Biochemist: The target is toxin RelG: MVWTIEFQEKPLKQLEKLGKTNATRIVSFLTDRIAMDGNPRRTGQALQGSELGNYWRYRVGDYRILCDIQDNKLVVLVIEIGHRKEVYR

The starting nanobody, numbered sequentially along its chain, is: QVQLVESGGGLVQAGGSLRLSCAASGITFSRYRMGWYRQAPGKERELVAGIMIIVDKPYYADSVKGRFTISRDNAKNTVYLQMNSLKPEDTAVYYCAATSLRRPNEPYWGQGTQVTVSS

Modelled complex:
């Protein structure tokens, strides 16, 4: 069973602005650890208030990656990529 | 308008090599997953190799790992498939595909290029 990683526009723009090293780390995590594992909920955490567990957050270095896990399509949809330093505001 | 133009197909003896090219126009290259698929007569079209342009992350079908290499030239909006150690079972029409990272429901397809590997 193979999951597909898809991106909304905002995280694509965020990836383009990240250096190649950070973008590759994030994409490799999503493809190698999440999509290839066969269970996208094995790591990471459900968003607070997500009763069905569809909205999921992962951590990769200083980045947090918000996803919508679409079980019926076998898709992990990347909604947002956030940087840890934004929390100091 | 999106256009994908494949080239490099032909007839080659087993053990030989070919290099396929796919020139893409009408798309923002970095927003796409580019791929090579193949279809032999009477069989389903299958993924051979793919690459997500925004990062350097290739993927290969098990049947071609170690023999085929996908690469890209972003300045030319072109992807390549280097096919080495070709076998008769690699005989197929090879199609270039472009799949949007945002809207992956409908890939764009090229017209295909024939690869024939003779024993």
């Amino acid at each position: 069973m193979v999951w597909t990683i898809e991106f909304q526009e905002k995280p694509l723009k965020q990836l383009e602005k990240l250096g190649k090293t950070n973008a590759t780390r994030i994409v490799s995590f999503l493809t190698d650890r999440i999509a290839m594992d066969g269970n996208p909920r094995r790591t990471g955490q459900a968003l607070q208030g997500s009763e069905l567990g569809n909205y999921w957050r992962y951590r990769v270095g200083d980045y947090r990656i918000l996803c919508d896990i679409q079980d019926n399509k076998l898709v992990v949809l990347v909604i947002e990529i956030g940087h840890r330093k934004e929390v100091y505001r | 308008q999106v256009q994908l133009v494949e080239s490099g197909g032909g007839l080659v003896q087993a053990g030989g090599s070919l290099r396929l090219s796919c020139a893409a126009s009408g798309i923002t290259f970095s927003r796409y997953r580019m791929g090579w698929y193949r279809q032999a007569p009477g069989k389903e079209r299958e993924l051979v190799a793919g690459i997500m342009i925004i990062v350097d992350k290739p993927y290969y079908a098990d049947s071609v790992k170690g023999r085929f290499t996908i690469s890209r030239d972003n300045a030319k909006n072109t992807v390549y498939l280097q096919m080495n150690s070709l076998k008769p079972e690699d005989t197929a029409v090879y199609y270039c595909a472009a799949t949007s990272l945002r809207r992956p429901n409908e890939p764009y397809w090229g017209q295909g290029t024939q690869v024939t590997v003779s024993s």

Structural biologist: All structures and binding effects here are computed rather than measured, so they may be mistaken.

Biochemist: What does R31L do in the nanobody's CDR1?

Structural biologist: It is predicted to diminish binding sharply. Arg31 forms salt bridges with the target's Glu9 and Glu16 and rests against its Leu12. With leucine, no reliable binding arrangement emerges, probably because these helical glutamates lose their positive partner.

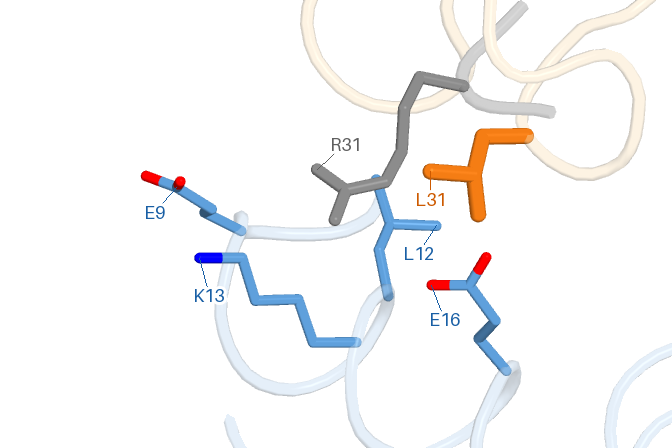
R31L beside target Glu9, Leu12, Lys13 and Glu16, with the old side chain gray, the new one orange and target residues blue. Here and below, any dashes link polar atoms that lie close in one sampled model; the description keeps to bonds found in a majority of the models.

Biochemist: What about P104V in CDR3?

Structural biologist: The calculation strongly favors it. Pro104 lies against the target's Glu6; valine keeps that contact, reaches Thr4 and makes a backbone hydrogen bond to Glu6. The binder's Arg102 also gains a hydrogen bond to the target's Phe7 backbone. Proline lacks a backbone NH, so valine plausibly pairs better with this strand. The replacement carries forward.

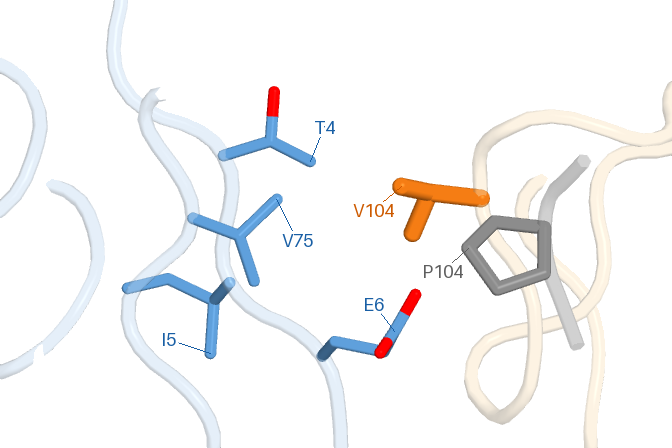
P104V with target Thr4, Ile5, Glu6 and Val75.

Biochemist: And L101T+R102T, in the same loop?

Structural biologist: This candidate is heavily disfavored by the calculation. Leu101 contacts the target's Phe7 through its side chain and a backbone hydrogen bond, while Arg102 lies along Gln8, Glu9 and Leu12, forming a salt bridge with Glu9. The variant has no dependable placement. Threonines offer less reach and no charge, but either replacement could be responsible.

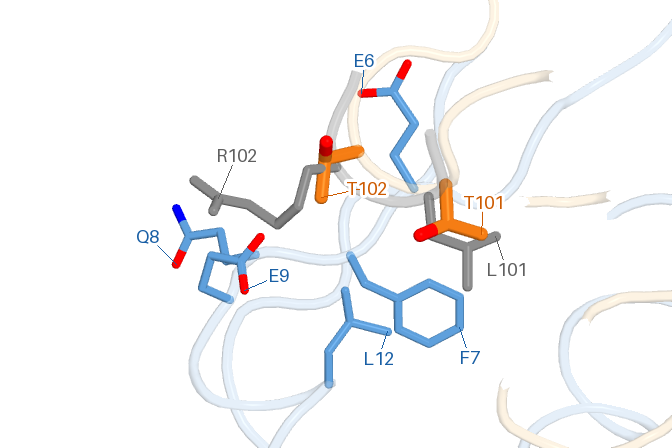
L101T+R102T with target Glu6, Phe7, Gln8, Glu9 and Leu12.

Biochemist: How does V55M+L101H fare?

Structural biologist: Predicted binding falls far below that of the best design so far. Val55, in CDR2, nestles against the target's helical Ala23, Thr24 and Val27, and Leu101 against Phe7. The new complex is too uncertain to interpret. Methionine may be too long, or histidine too polar.

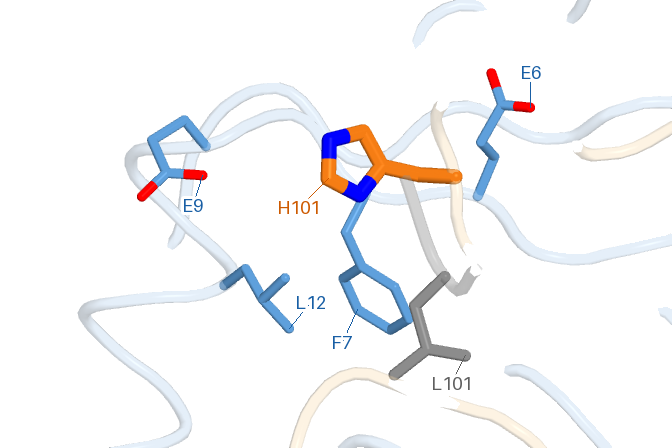
L101H, laid onto the earlier design's pose, with target Glu6, Phe7, Glu9 and Leu12.

Biochemist: What happens with I54L+R102S?

Structural biologist: Predicted binding is essentially unchanged, so neither is adopted. In CDR2, Leu54 meets the target's Leu15 and Glu16 just as isoleucine does. Ser102 gives up arginine's salt bridge and hydrogen bond, only grazing the target, while the binder's Asp56 gains a salt bridge with the target's Lys20. Gains may offset losses, but Arg102 appears replaceable in this combination.

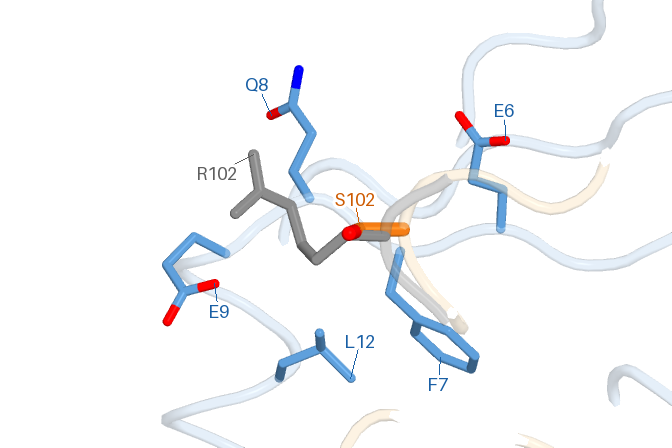
R102S with target Glu6, Phe7, Gln8, Glu9 and Leu12.

Biochemist: And I54R?

Structural biologist: The calculation strongly disfavors it, and finds no convincing complex. Although the target's Glu16 might seem to invite arginine, Ile54 also covers its Leu15. That spot probably prefers a compact hydrocarbon side chain to a long, charged one.

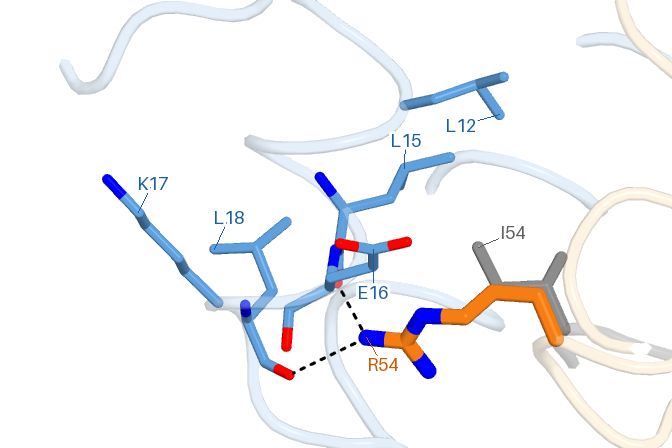
I54R with target Leu12, Leu15, Glu16, Lys17 and Leu18.

Biochemist: What about R31S+R33K in CDR1?

Structural biologist: Together they are predicted to diminish binding. Ser31 loses the salt bridges to the target's Glu9 and Glu16 and merely brushes Leu12. Arg33 only skims the target's Thr4 and Ile5 in this model, and lysine makes no lasting contact. The binder's Arg102 loses its hydrogen bond too. New contacts from the binder's Ile54 to Leu12 and Asp56 to Lys20 apparently cannot compensate.

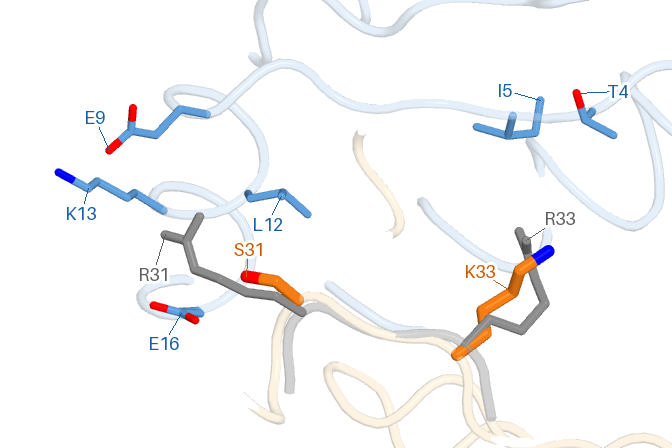
R31S+R33K with target Thr4, Ile5, Glu9, Leu12, Lys13 and Glu16.

Biochemist: How does L101Q do?

Structural biologist: It is predicted to diminish binding greatly, leaving the nanobody's position uncertain. Glutamine could still offer a backbone hydrogen bond to the target's Phe7, so the likely loss is leucine's nonpolar contact with that residue.

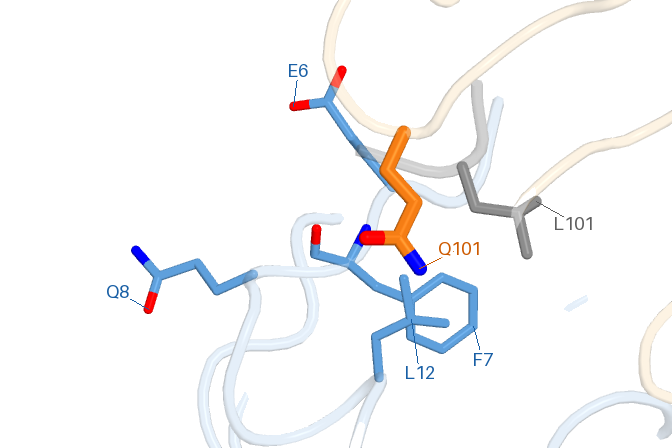
L101Q, laid onto the earlier design's pose, with target Glu6, Phe7, Gln8 and Leu12.

Biochemist: And D56E+L101Y?

Structural biologist: The pair is strongly disfavored by the calculation. Asp56, in CDR2, has only a glancing contact with the target's Lys20, whereas Leu101 sits against Phe7. No trustworthy complex results. Tyrosine's bulk is a plausible cause, though the longer glutamate cannot be excluded.

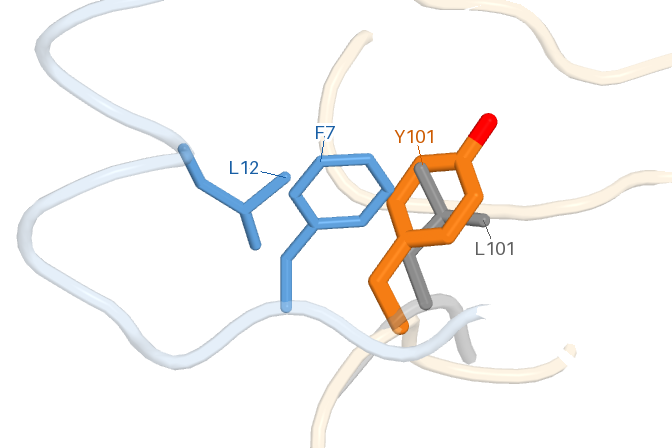
L101Y with target Phe7 and Leu12.

Biochemist: What does M52I+R103N do?

Structural biologist: This combination is predicted to boost binding, and both replacements join the best design so far. In CDR2, Ile52 leans on the target's Val27 as methionine does. In CDR3, Asn103, like arginine, hardly reaches the target's Glu6. These unchanged contacts explain neither the gain nor which replacement supplies it.

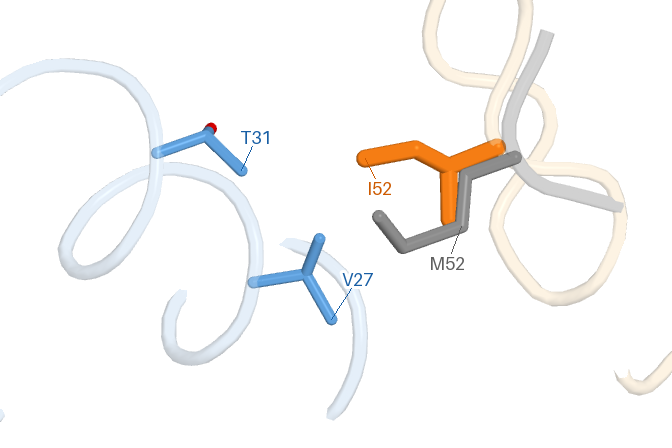
M52I with target Val27 and Thr31.

Biochemist: What about V55Q+L101H?

Structural biologist: A steep drop in binding is predicted, with no credible docking. Val55 against the target's Ala23, Thr24 and Val27, and Leu101 against its Phe7, both give way to more polar residues. Those largely nonpolar surfaces probably suit them poorly, but the effects cannot be separated.

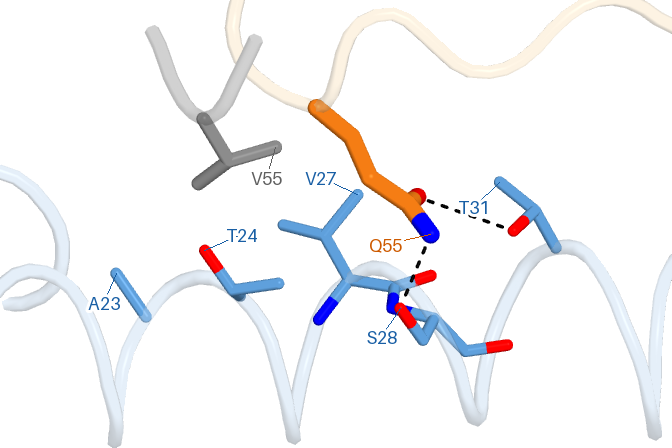
V55Q with target Ala23, Thr24, Val27, Ser28 and Thr31.

Biochemist: How about R33F?

Structural biologist: The calculation heavily disfavors it. In the best design so far, Arg33 hydrogen-bonds to the backbone of the target's Ile5. Phenylalanine's ring cannot donate that bond and makes no persistent target contact, suggesting that this strand needs a long polar partner.

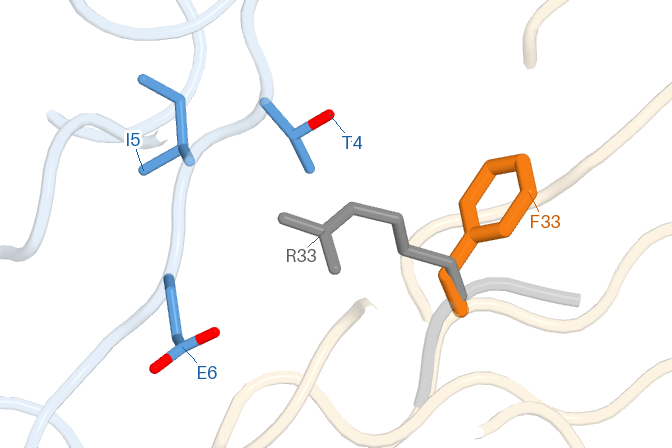
R33F with target Thr4, Ile5 and Glu6.

Biochemist: And R33Y+V55F?

Structural biologist: These are predicted to diminish binding severely, and the model settles on no clear arrangement. Tyrosine may fail to reproduce Arg33's hydrogen bond to the target's Ile5, while phenylalanine may crowd the helix where Val55 sits. Either could be enough.

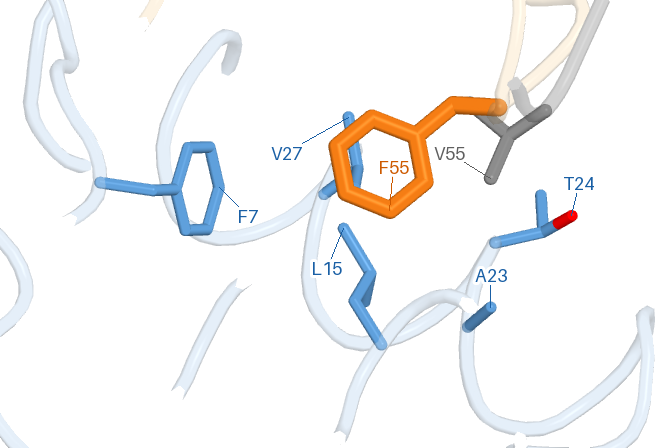
V55F, laid onto the earlier design's pose, with target Phe7, Leu15, Ala23, Thr24 and Val27.

Biochemist: What happens with I52H?

Structural biologist: It is strongly disfavored by the calculation, with no reliable complex to inspect. Ile52 rests on the target's Val27, and a flat, polar ring is presumably a poorer match for that hydrocarbon surface than isoleucine or methionine.

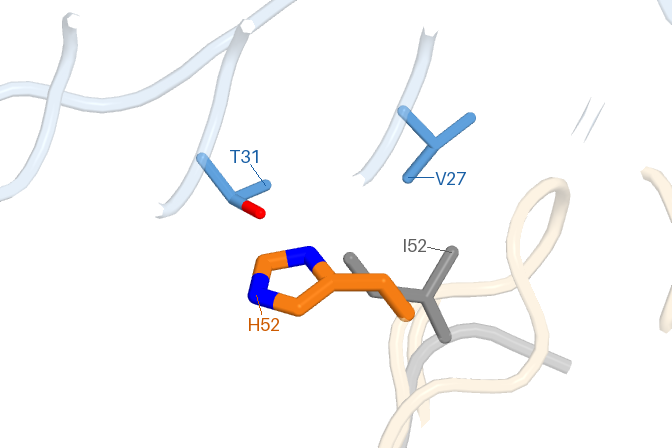
I52H, laid onto the earlier design's pose, with target Val27 and Thr31.

Biochemist: What about V55I?

Structural biologist: That is predicted to diminish binding. Isoleucine touches the same target residues as valine, namely Ala23, Thr24 and Val27, so the contacts give no explanation. Perhaps the fit is too snug for an extra carbon.

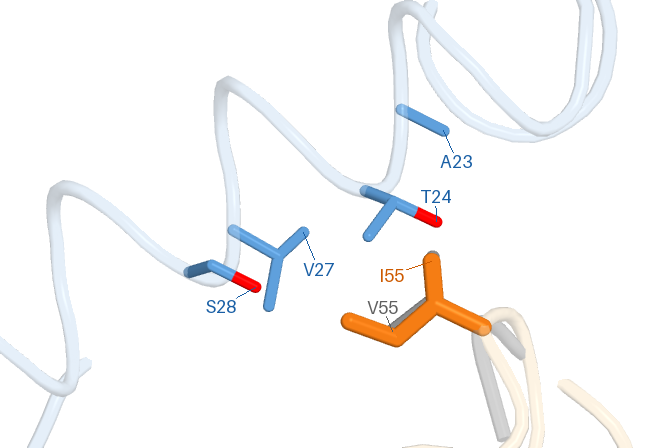
V55I with target Ala23, Thr24, Val27 and Ser28.

Biochemist: How does I54L+P107R fare?

Structural biologist: The calculation favors this candidate, and both replacements are kept. Leu54 preserves isoleucine's contacts with the target's Leu15 and Glu16. Position 107, in CDR3, has no sustained target contact as proline or arginine. A subtler fit or a change in loop shape might help, but neither replacement can be credited alone.

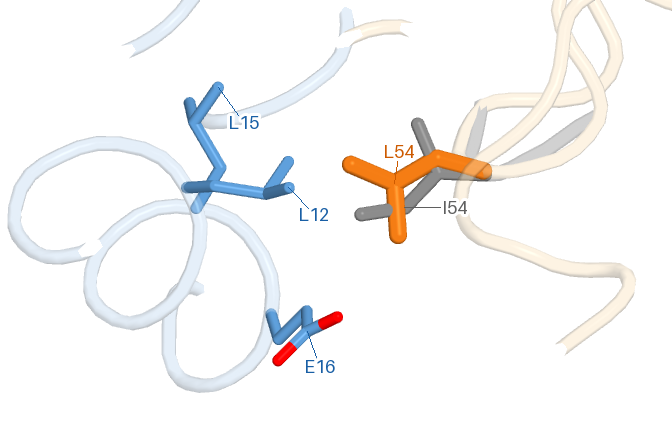
I54L with target Leu12, Leu15 and Glu16.

Biochemist: And L101S?

Structural biologist: Binding is predicted to diminish sharply. Serine retains the backbone hydrogen bond with the target's Phe7 but loses leucine's side-chain contact. Neighboring Arg102 also loses its hydrogen bond to Phe7 and its packing against Gln8 and Glu9. The binder's Ser30 and Asp56 gain polar contacts with Glu16 and Lys20, apparently to little avail. Leucine may help hold the loop in place.

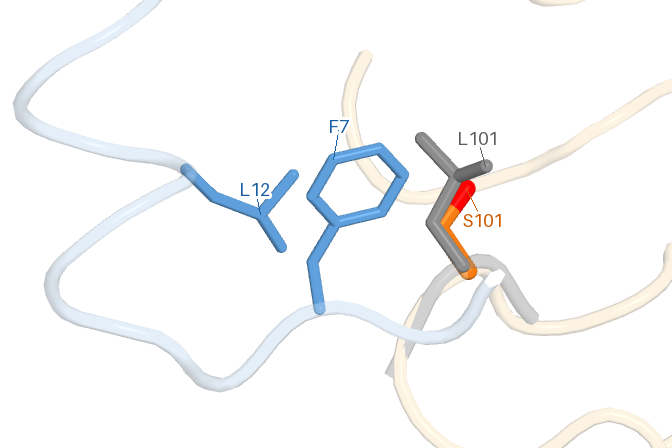
L101S with target Phe7 and Leu12.

Biochemist: What about I52V+L101I?

Structural biologist: The calculation disfavors this pair by a wide margin. Val52 still meets the target's Val27, and Ile101 keeps both kinds of contact with Phe7 while adding Leu12. However, the binder's Leu54 loses Glu16, and its Arg31 comes close to the target's like-charged Lys13. Small shape changes may shift the interface, though which replacement matters is unresolved.

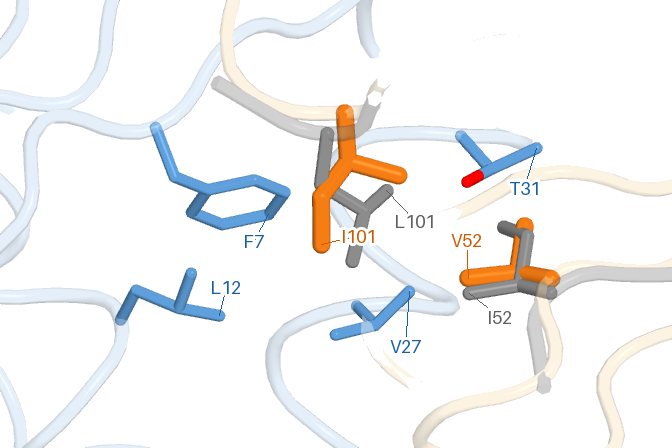
I52V+L101I with target Phe7, Leu12, Val27 and Thr31.

Biochemist: Which design is best overall?

Structural biologist: The one carrying M52I+I54L+R103N+P104V+P107R. It is strongly favored over the start by the calculation, and its interface is modelled with confidence.

Its sequence is: QVQLVESGGGLVQAGGSLRLSCAASGITFSRYRMGWYRQAPGKERELVAGIIILVDKPYYADSVKGRFTISRDNAKNTVYLQMNSLKPEDTAVYYCAATSLRNVNERYWGQGTQVTVSS

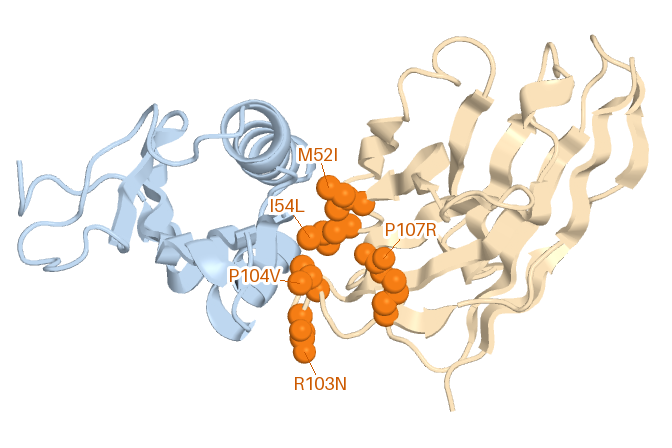
The final complex, with the target pale blue, the binder pale orange and side chains that differ from the start as orange spheres.

Biochemist: What does this target want from a binder?

Structural biologist: The predictions favor a CDR3 that pairs with the target's strand backbone. Leu101 bonds to and covers Phe7, while Val104 bonds to Glu6 and contacts Thr4 and Val75. In CDR1, Arg33 supplies a hydrogen bond to the same strand at Ile5.

Against the target's helices, they favor modest aliphatic side chains in CDR2: Ile52 at Val27, Leu54 at Leu15 and Glu16, and Val55 at Ala23, Thr24 and Val27. Positive residues complement the acidic ones, especially the binder's Arg31 at Glu9 and Glu16. Its Arg102 also pairs with Glu9 but seems less essential, and its Lys57 pairs with Asp32, although no candidate tests that contact.

The predictions argue against proline at binder position 104, removing Arg31's charge, an aromatic ring at 33, histidine at 52, arginine at 54 and enlarging Val55. Above all, they favor keeping Leu101, since every candidate that replaces it is predicted to bind much more weakly.